User: The target is a DNA-binding transcriptional regulator of the ArsR family, from Pseudomonadota.

Target sequence: MMEIKAALAALSSLGHETRLAAFRQLVQAGPDGLCVGDLRARLDLPPATLTAHLNVLRAAGLVLDEREGRVIRLRADYAQMDALIGYLTENCCAGSASCGPVQACKPRRKGA

Starting minibinder sequence: SNPFDEARLRELGREAVRAIERAGWEDEILRNAIRIVVQMIVDEGNVRGAERAVRAIESAKSPDEALYRVAEIADQ

This is the structural model for those sequences.
């Protein structure tokens, strides 16, 4: 169960344009994630700038890295993301059934 | 490596830490991220970059501004 301090850290880390974009790229890449070089190229960021933002996301628990030979692979921490969403939506509308349900992520539809 | 530059870089690293502390920002994750980037500048032997980093931290209005400016210096 996520605590308020962890939720605040995650929200603060995502409250920056570059970090939100980086995190969304990793979420959309799926469980395999992206290597650091690919993420940097997608965001068009210099190396120290990306490193700085990744350090913030890692410390907030939102990004995981794994050494893969001579490269670093980055992944979104989906469990932490789900915990944050659960924290934010816990006891929605005081438990009232009249509040719309929190929906699972849906695949992007053509033309939708 | 120049011993004068090495001593100056260590002092500038300490000055950056003091500047972060004087800024009084409460976000420990962002404060630590700034420290890490400053250390990258120091480790590269970039005396002018370290001096600019201290000034950037001192003039920044937020920890995100400070992080952005210090990272920009490190990338030069």
């Amino acid at each position: 169960m996520m605590e308020i301090k962890a939720a605040l850290a995650a929200l603060s880390s995502l409250g920056h344009e570059t970090r939100l974009a980086a995190f969304r790229q990793l979420v959309q890449a799926g469980p395999d994630g992206l290597c650091v070089g690919d993420l940097r190229a997608r965001l068009d960021l210099p190396p120290a700038t990306l490193t700085a933002h990744l350090n913030v996301l890692r410390a907030a628990g939102l990004v995981l890295d794994e050494r893969e030979g001579r490269v670093i692979r980055l992944r979104a921490d989906y469990a932490q993301m789900d915990a944050l969403i659960g924290y934010l939506t816990e006891n929605c509308c005081a438990g009232s059934a009249s509040c719309g349900p929190v929906q699972a992520c849906k695949p992007r539809r053509k033309g939708a | 490596s120049n011993p004068f530059d090495e001593a100056r870089l260590r002092e500038l690293g300490r000055e950056a830490v003091r500047a972060i502390e004087r800024a009084g920002w409460e976000d420990e994750i962002l404060r630590n991220a700034i420290r890490i980037v400053v250390q990258m500048i120091v480790d590269e032997g970039n005396v002018r970059g370290a001096e600019r980093a201290v000034r950037a931290i001192e003039s920044a209005k937020s920890p995100d501004e400070a992080l952005y400016r210090v990272a920009e210096i490190a990338d030069q």

Advisor: All the structures and outcomes that follow are computed predictions, untested by experiment.

User: The binder's M40, in helix 2, rests against target A48 and T51. What does M40→Y do?

Advisor: It gives a large predicted loss, so the starting design remains the parent. The mutant cannot be placed reliably on the target. A rigid aromatic ring may not fit where the flexible methionine does.

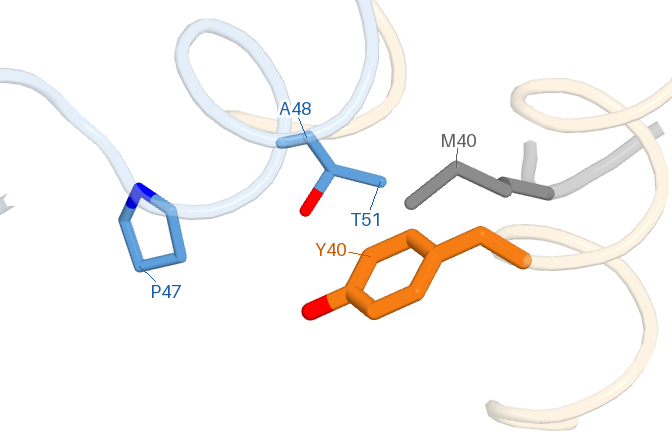
M40→Y is shown with target P47, A48 and T51, with the old side chain gray, the new one orange and target residues blue. Dashes in these pictures mark polar contacts in a single prediction; some don't hold up in repeat predictions, and the text doesn't count them.

User: Binder A71, in helix 4, touches target T49. How does A71→Y fare?

Advisor: The predicted loss is large, and no dependable binding arrangement emerges. Helix 4 probably lies too close to the target here to accommodate a tyrosine.

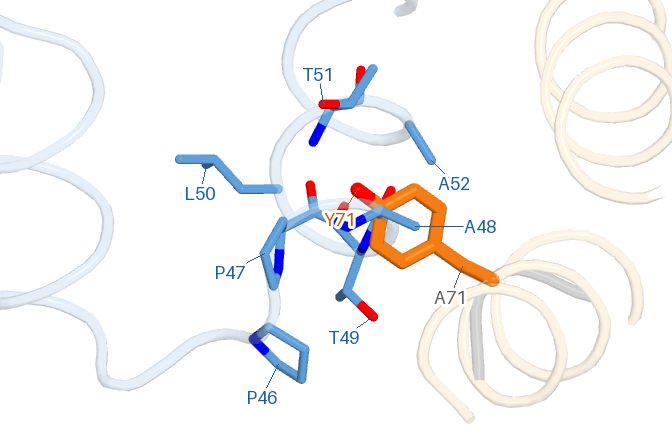
A71→Y is overlaid on the parent's pose, beside target residues P46 through A52.

User: What about M40→F + E72→L? The methionine contacts target A48 and T51, while binder E72, in helix 4, only grazes target T49.

Advisor: Together they bring a large predicted loss and leave the binder's position uncertain. Trouble with a ring at position 40 would agree with the tyrosine result there, but the two substitutions cannot be judged separately.

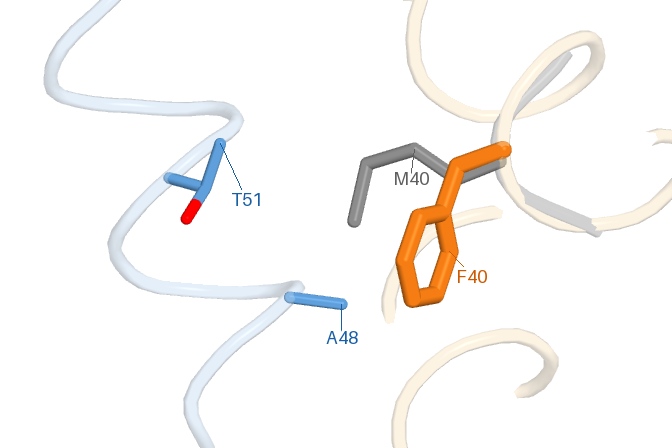
M40→F is superimposed on the parent's pose, near target A48 and T51.

User: Binder I36, in helix 2, lies against target N55, and binder A71 against target T49. What happens with I36→F + A71→D?

Advisor: This mutant shows a large predicted loss, with no trustworthy model of the complex. Both substitutions add bulk, and the aspartate may also bury a charge, so either could be responsible.

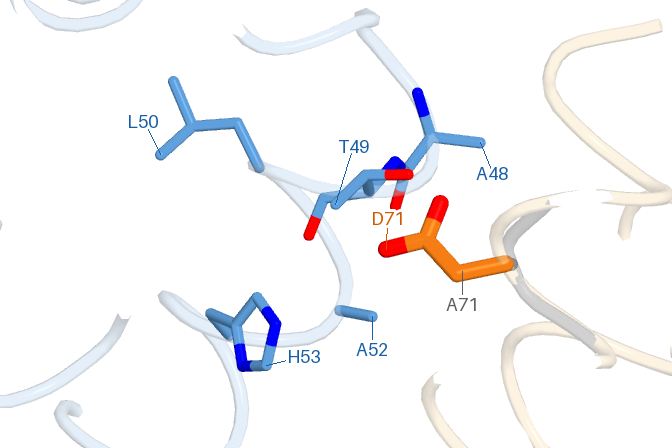
A71→D is overlaid on the parent's pose, with target A48, T49, L50, A52 and H53.

User: Binder D75, in helix 4, touches target P46, P47 and A48. It also hydrogen-bonds to the backbone of target A48 and T49 and to the T49 side chain. What does D75→S do?

Advisor: A large loss is predicted, and the binder has no clear placement. Aspartate suits the start of a helix, where backbone NH groups lack partners. Serine is shorter and uncharged, and probably cannot reproduce that network.

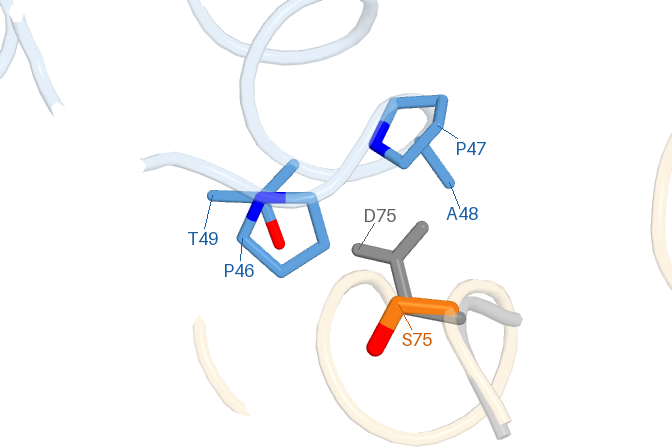
D75→S is set on the parent's pose, next to target P46, P47, A48 and T49.

User: And I36→D, replacing the isoleucine that lies against target N55?

Advisor: The result is a large predicted gain, and this mutant becomes the parent. The aspartate only brushes target N55, and binder M40 gives up its contact with target A48. These contacts do not explain the gain. Possibly a small polar residue is easier to accommodate beside the asparagine than a branched hydrophobic one.

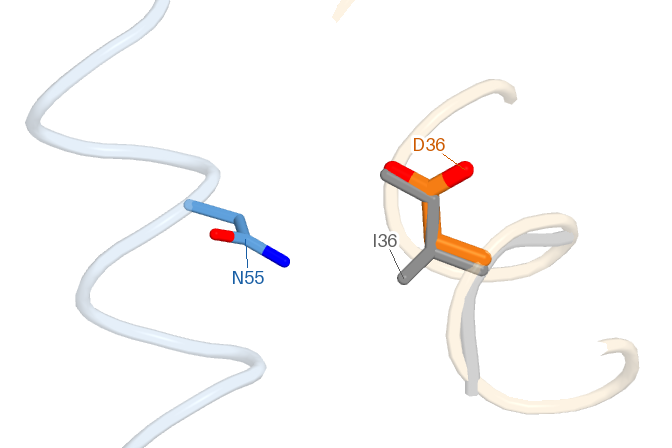
I36→D is shown beside target N55.

User: With D36 carried forward, what does I29→E do? Binder I29, in helix 2, sits against target V56, A59 and A60.

Advisor: It produces a large predicted loss, with no reliable docking arrangement. Those target residues form a nonpolar patch, and a glutamate would probably pay to shed its water there without finding a charged partner.

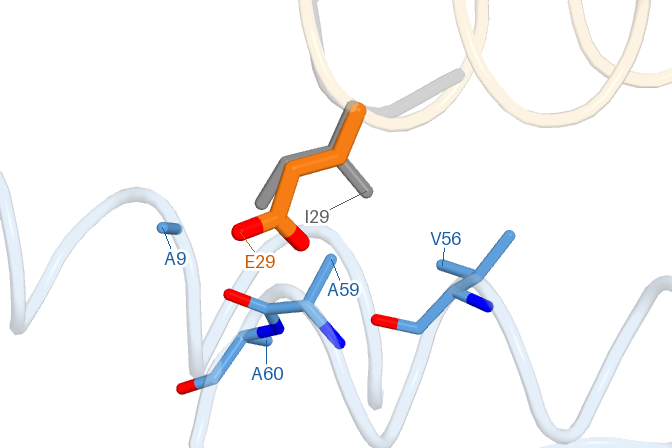
I29→E is overlaid on the parent's pose, with target A9, V56, A59 and A60.

User: The binder's loop residue D27 hydrogen-bonds to target S12. Its D64, in helix 4, touches target H16 and forms a salt bridge with target R19. How does D27→H + D64→Q compare?

Advisor: Against the parent, it is a large predicted loss. The new histidine finds no lasting contact, and the glutamine meets target V56 as the binder shifts. Binder I29 trades target V56 and A60 for R58, binder L30 picks up target N55 and A59, and binder V37 leaves target A52. The aspartates may hold the binder in register, though their separate contributions are unresolved.

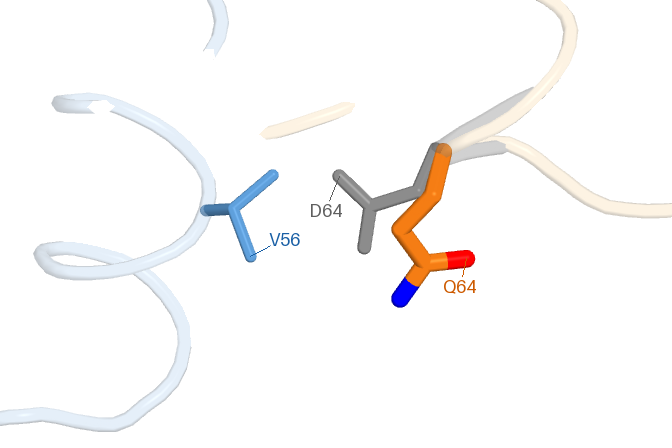
D64→Q is shown with target V56, with the parent superimposed on the mutant's pose.

User: Binder F4, in helix 1, has no consistent contact with the target. What comes of F4→L?

Advisor: The prediction is essentially unchanged, and the parent keeps F4. Leucine does not engage the target either, which likely explains the indifference.

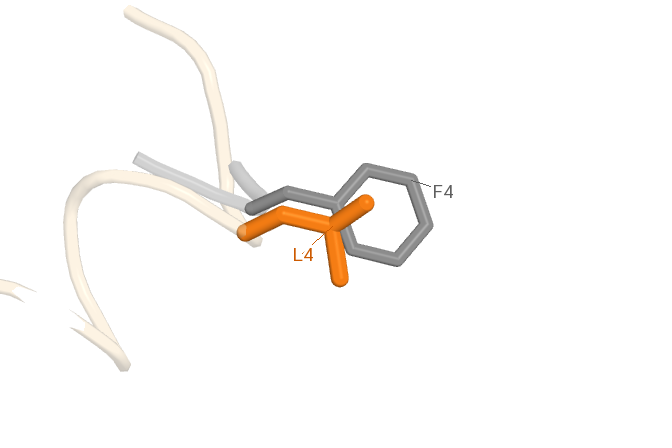
F4→L is shown with no target residue near enough to draw.

User: What about I29→F, at the isoleucine touching target V56, A59 and A60?

Advisor: That substitution leads to a large predicted loss. The phenylalanine still reaches target A59 and A60 but misses V56. Taken with the glutamate result, this suggests that the patch needs a particular shape as well as nonpolar chemistry.

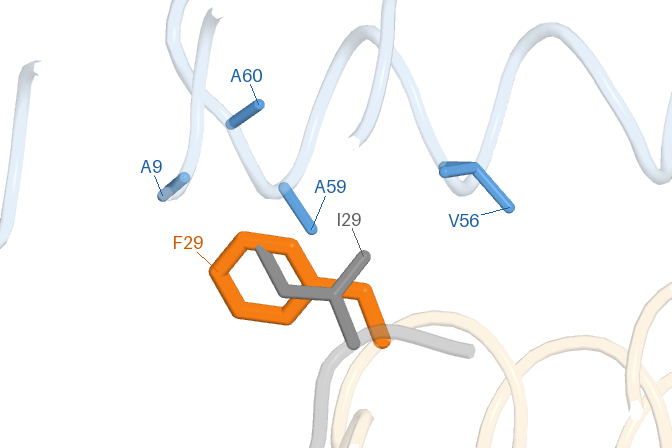
I29→F is shown among target A9, V56, A59 and A60.

User: Binder L67, in helix 4, contacts target A52. How does L67→F turn out?

Advisor: It comes out as a large predicted loss. The ring touches target A52 and H53, but binder D27 loses its hydrogen bond to target S12, binder L30 leaves target V56, and binder D64 leaves target H16. The extra bulk seems to buy a local contact by disturbing the fit elsewhere.

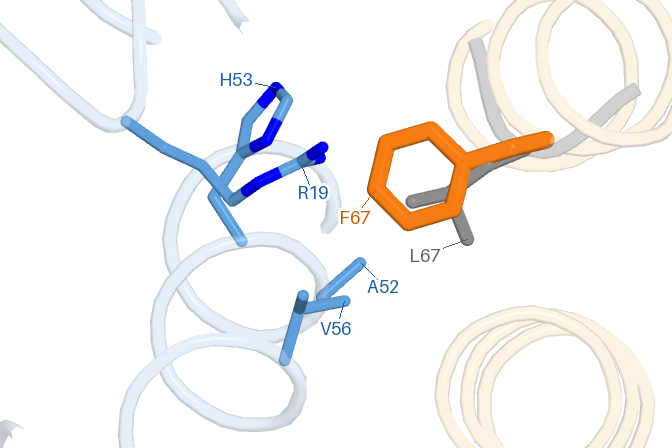
L67→F is shown with target R19, A52, H53 and V56.

User: In this parent, binder D75 touches target P46 and A48 and keeps its hydrogen bonds to target A48 and T49. What does D75→I do?

Advisor: The mutant suffers a large predicted loss, and its position on the target is unresolved. An isoleucine side chain cannot hydrogen-bond, so, as with serine, the missing carboxylate is the likely cause.

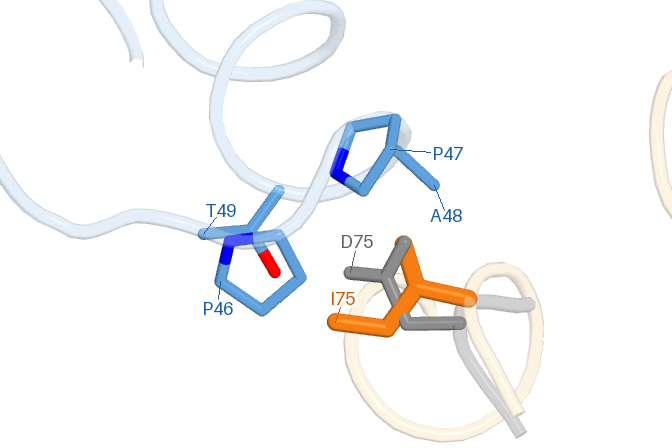
D75→I is superimposed on the parent's pose, beside target P46, P47, A48 and T49.

User: And L30→D + D75→L? Binder L30, in helix 2, rests on target V56, and D75 makes those same hydrogen bonds.

Advisor: For this pair the predicted loss is large, and no convincing complex forms in the model. One substitution puts a charge by a valine, and the other removes a hydrogen-bond acceptor. Either might be enough.

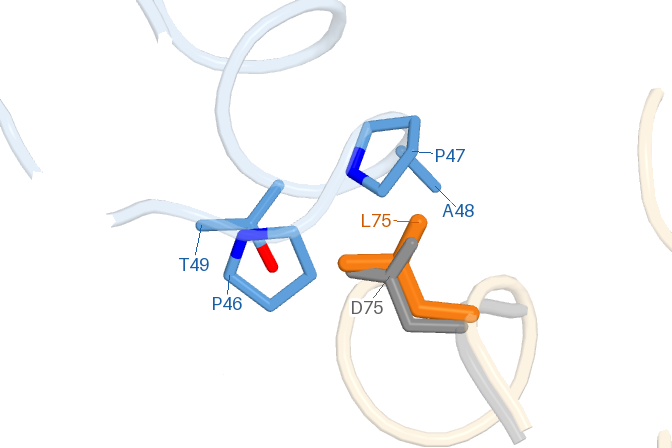
D75→L is set on the parent's pose, with target P46, P47, A48 and T49.

User: Binder A33, in helix 2, makes only glancing contact with target A52 and V56. What happens with A33→L?

Advisor: A large predicted loss follows. The leucine meets target A52, H53 and V56, but the binder moves. Binder L30 now touches target H16, binder D64 hydrogen-bonds to that histidine, and binder L67 reaches target H53. Meanwhile, binder D27 lets go of target S12, and binder I29 of target A59 and A60. The leucine probably acts as a wedge.

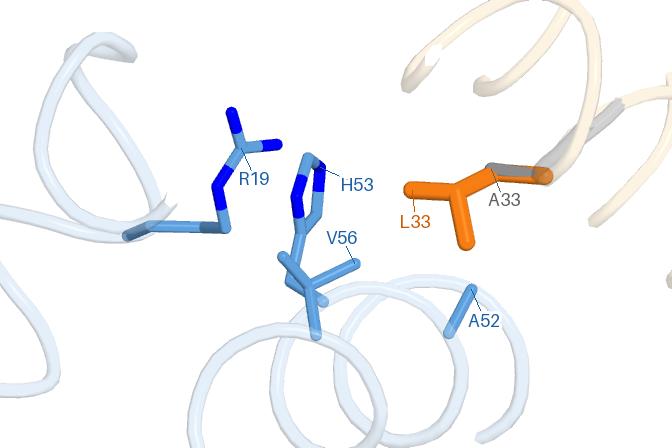
A33→L is shown with target R19, A52, H53 and V56, with the parent overlaid on the mutant's pose.

User: How about A71→L, at the alanine touching target T49?

Advisor: The prediction is a large loss, with no well-defined placement. Tyrosine, aspartate (in a double mutant) and leucine are all bigger than alanine, so lack of room is a plausible common explanation.

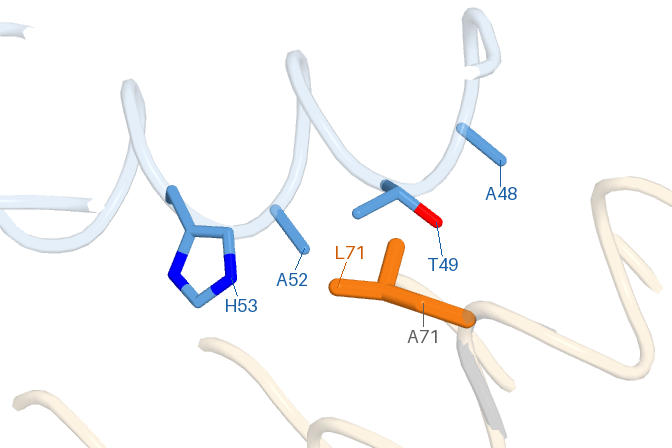
A71→L is overlaid on the parent's pose, near target A48, T49, A52 and H53.

User: Binder D64 touches target H16 and pairs with target R19, while binder L67 contacts target A52. What does D64→T + L67→M do?

Advisor: It causes a large predicted loss, leaving the binding geometry in doubt. Threonine cannot keep the salt bridge, which may matter, but the methionine could also contribute.

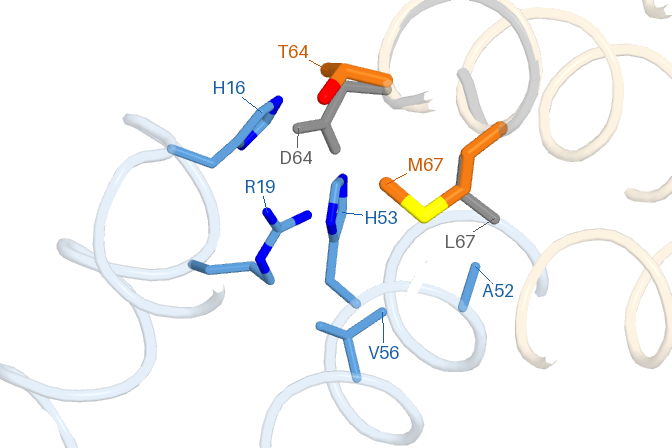
D64→T + L67→M is superimposed on the parent's pose, with target H16, R19, A52, H53 and V56.

User: Neither binder E44, in helix 2, nor binder Y68, in helix 4, holds a regular contact with the target. How does E44→D + Y68→D fare?

Advisor: This mutant earns a predicted gain and becomes the parent. Binder D68 hydrogen-bonds to target H16 and H53, and binder L67 adds a contact with target H53, while binder D44 has no stable partner on the target. A carboxylate bridging the histidines is a plausible reason, but neither substitution is examined alone, so the gain belongs to the pair.

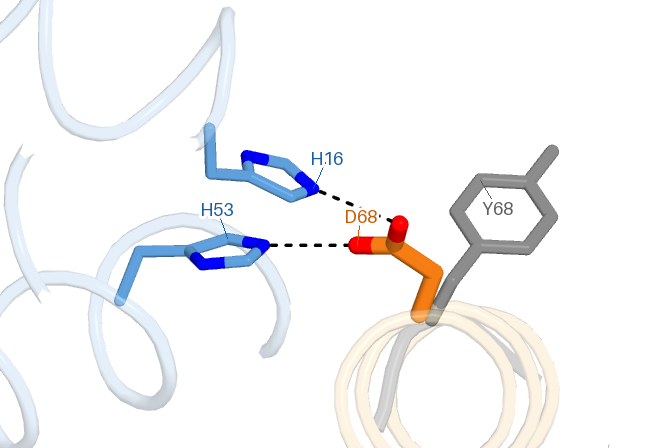
Y68→D is shown with target H16 and H53.

User: Which design is best overall?

Advisor: The one carrying I36→D + E44→D + Y68→D. It shows a large predicted gain over the start, and its interface is modelled with confidence.

Its sequence is: SNPFDEARLRELGREAVRAIERAGWEDEILRNAIRDVVQMIVDDGNVRGAERAVRAIESAKSPDEALDRVAEIADQ

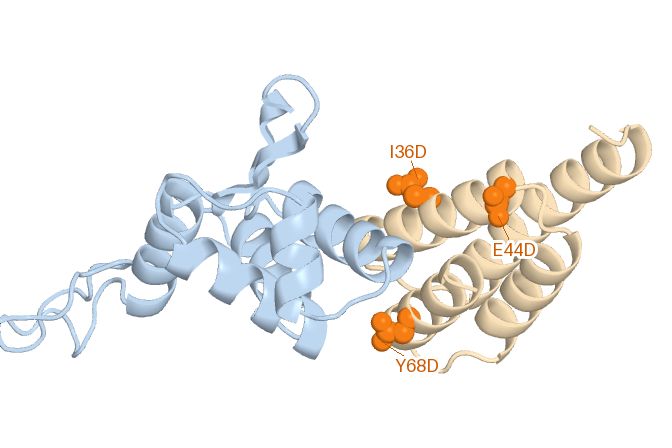
The whole final complex is shown with the target pale blue, the binder pale orange and the side chains that differ from the start as orange spheres.

User: What does this target want from a binder?

Advisor: The predictions favor nonpolar side chains of closely matched size along the target helix running from P47 to A60. From binder helix 2, I29 covers target V56, A59 and A60, L30 meets target V56, V37 meets target A52, and M40 meets target T51. From binder helix 4, L67 lies against target A52 and H53, and A71 against target T49. Binder positions 33 and 71 appear to need something as small as alanine.

Around these, the predictions favor aspartates on the binder: D75 at the backbone of target A48 and T49, D64 opposite target R19, D68 between target H16 and H53, and D27 at target S12. The case for D75 is the clearest of these, since the others change only in double mutants. Aspartate is also strongly preferred to isoleucine at binder position 36, despite little contact.

The predictions argue against aromatic rings at binder positions 29, 40 and 67, added bulk at 33 and 71, a negative charge at 29, and replacing the carboxylate at 75. They also disfavor enlarging a side chain for new contacts when doing so displaces the ones already in place.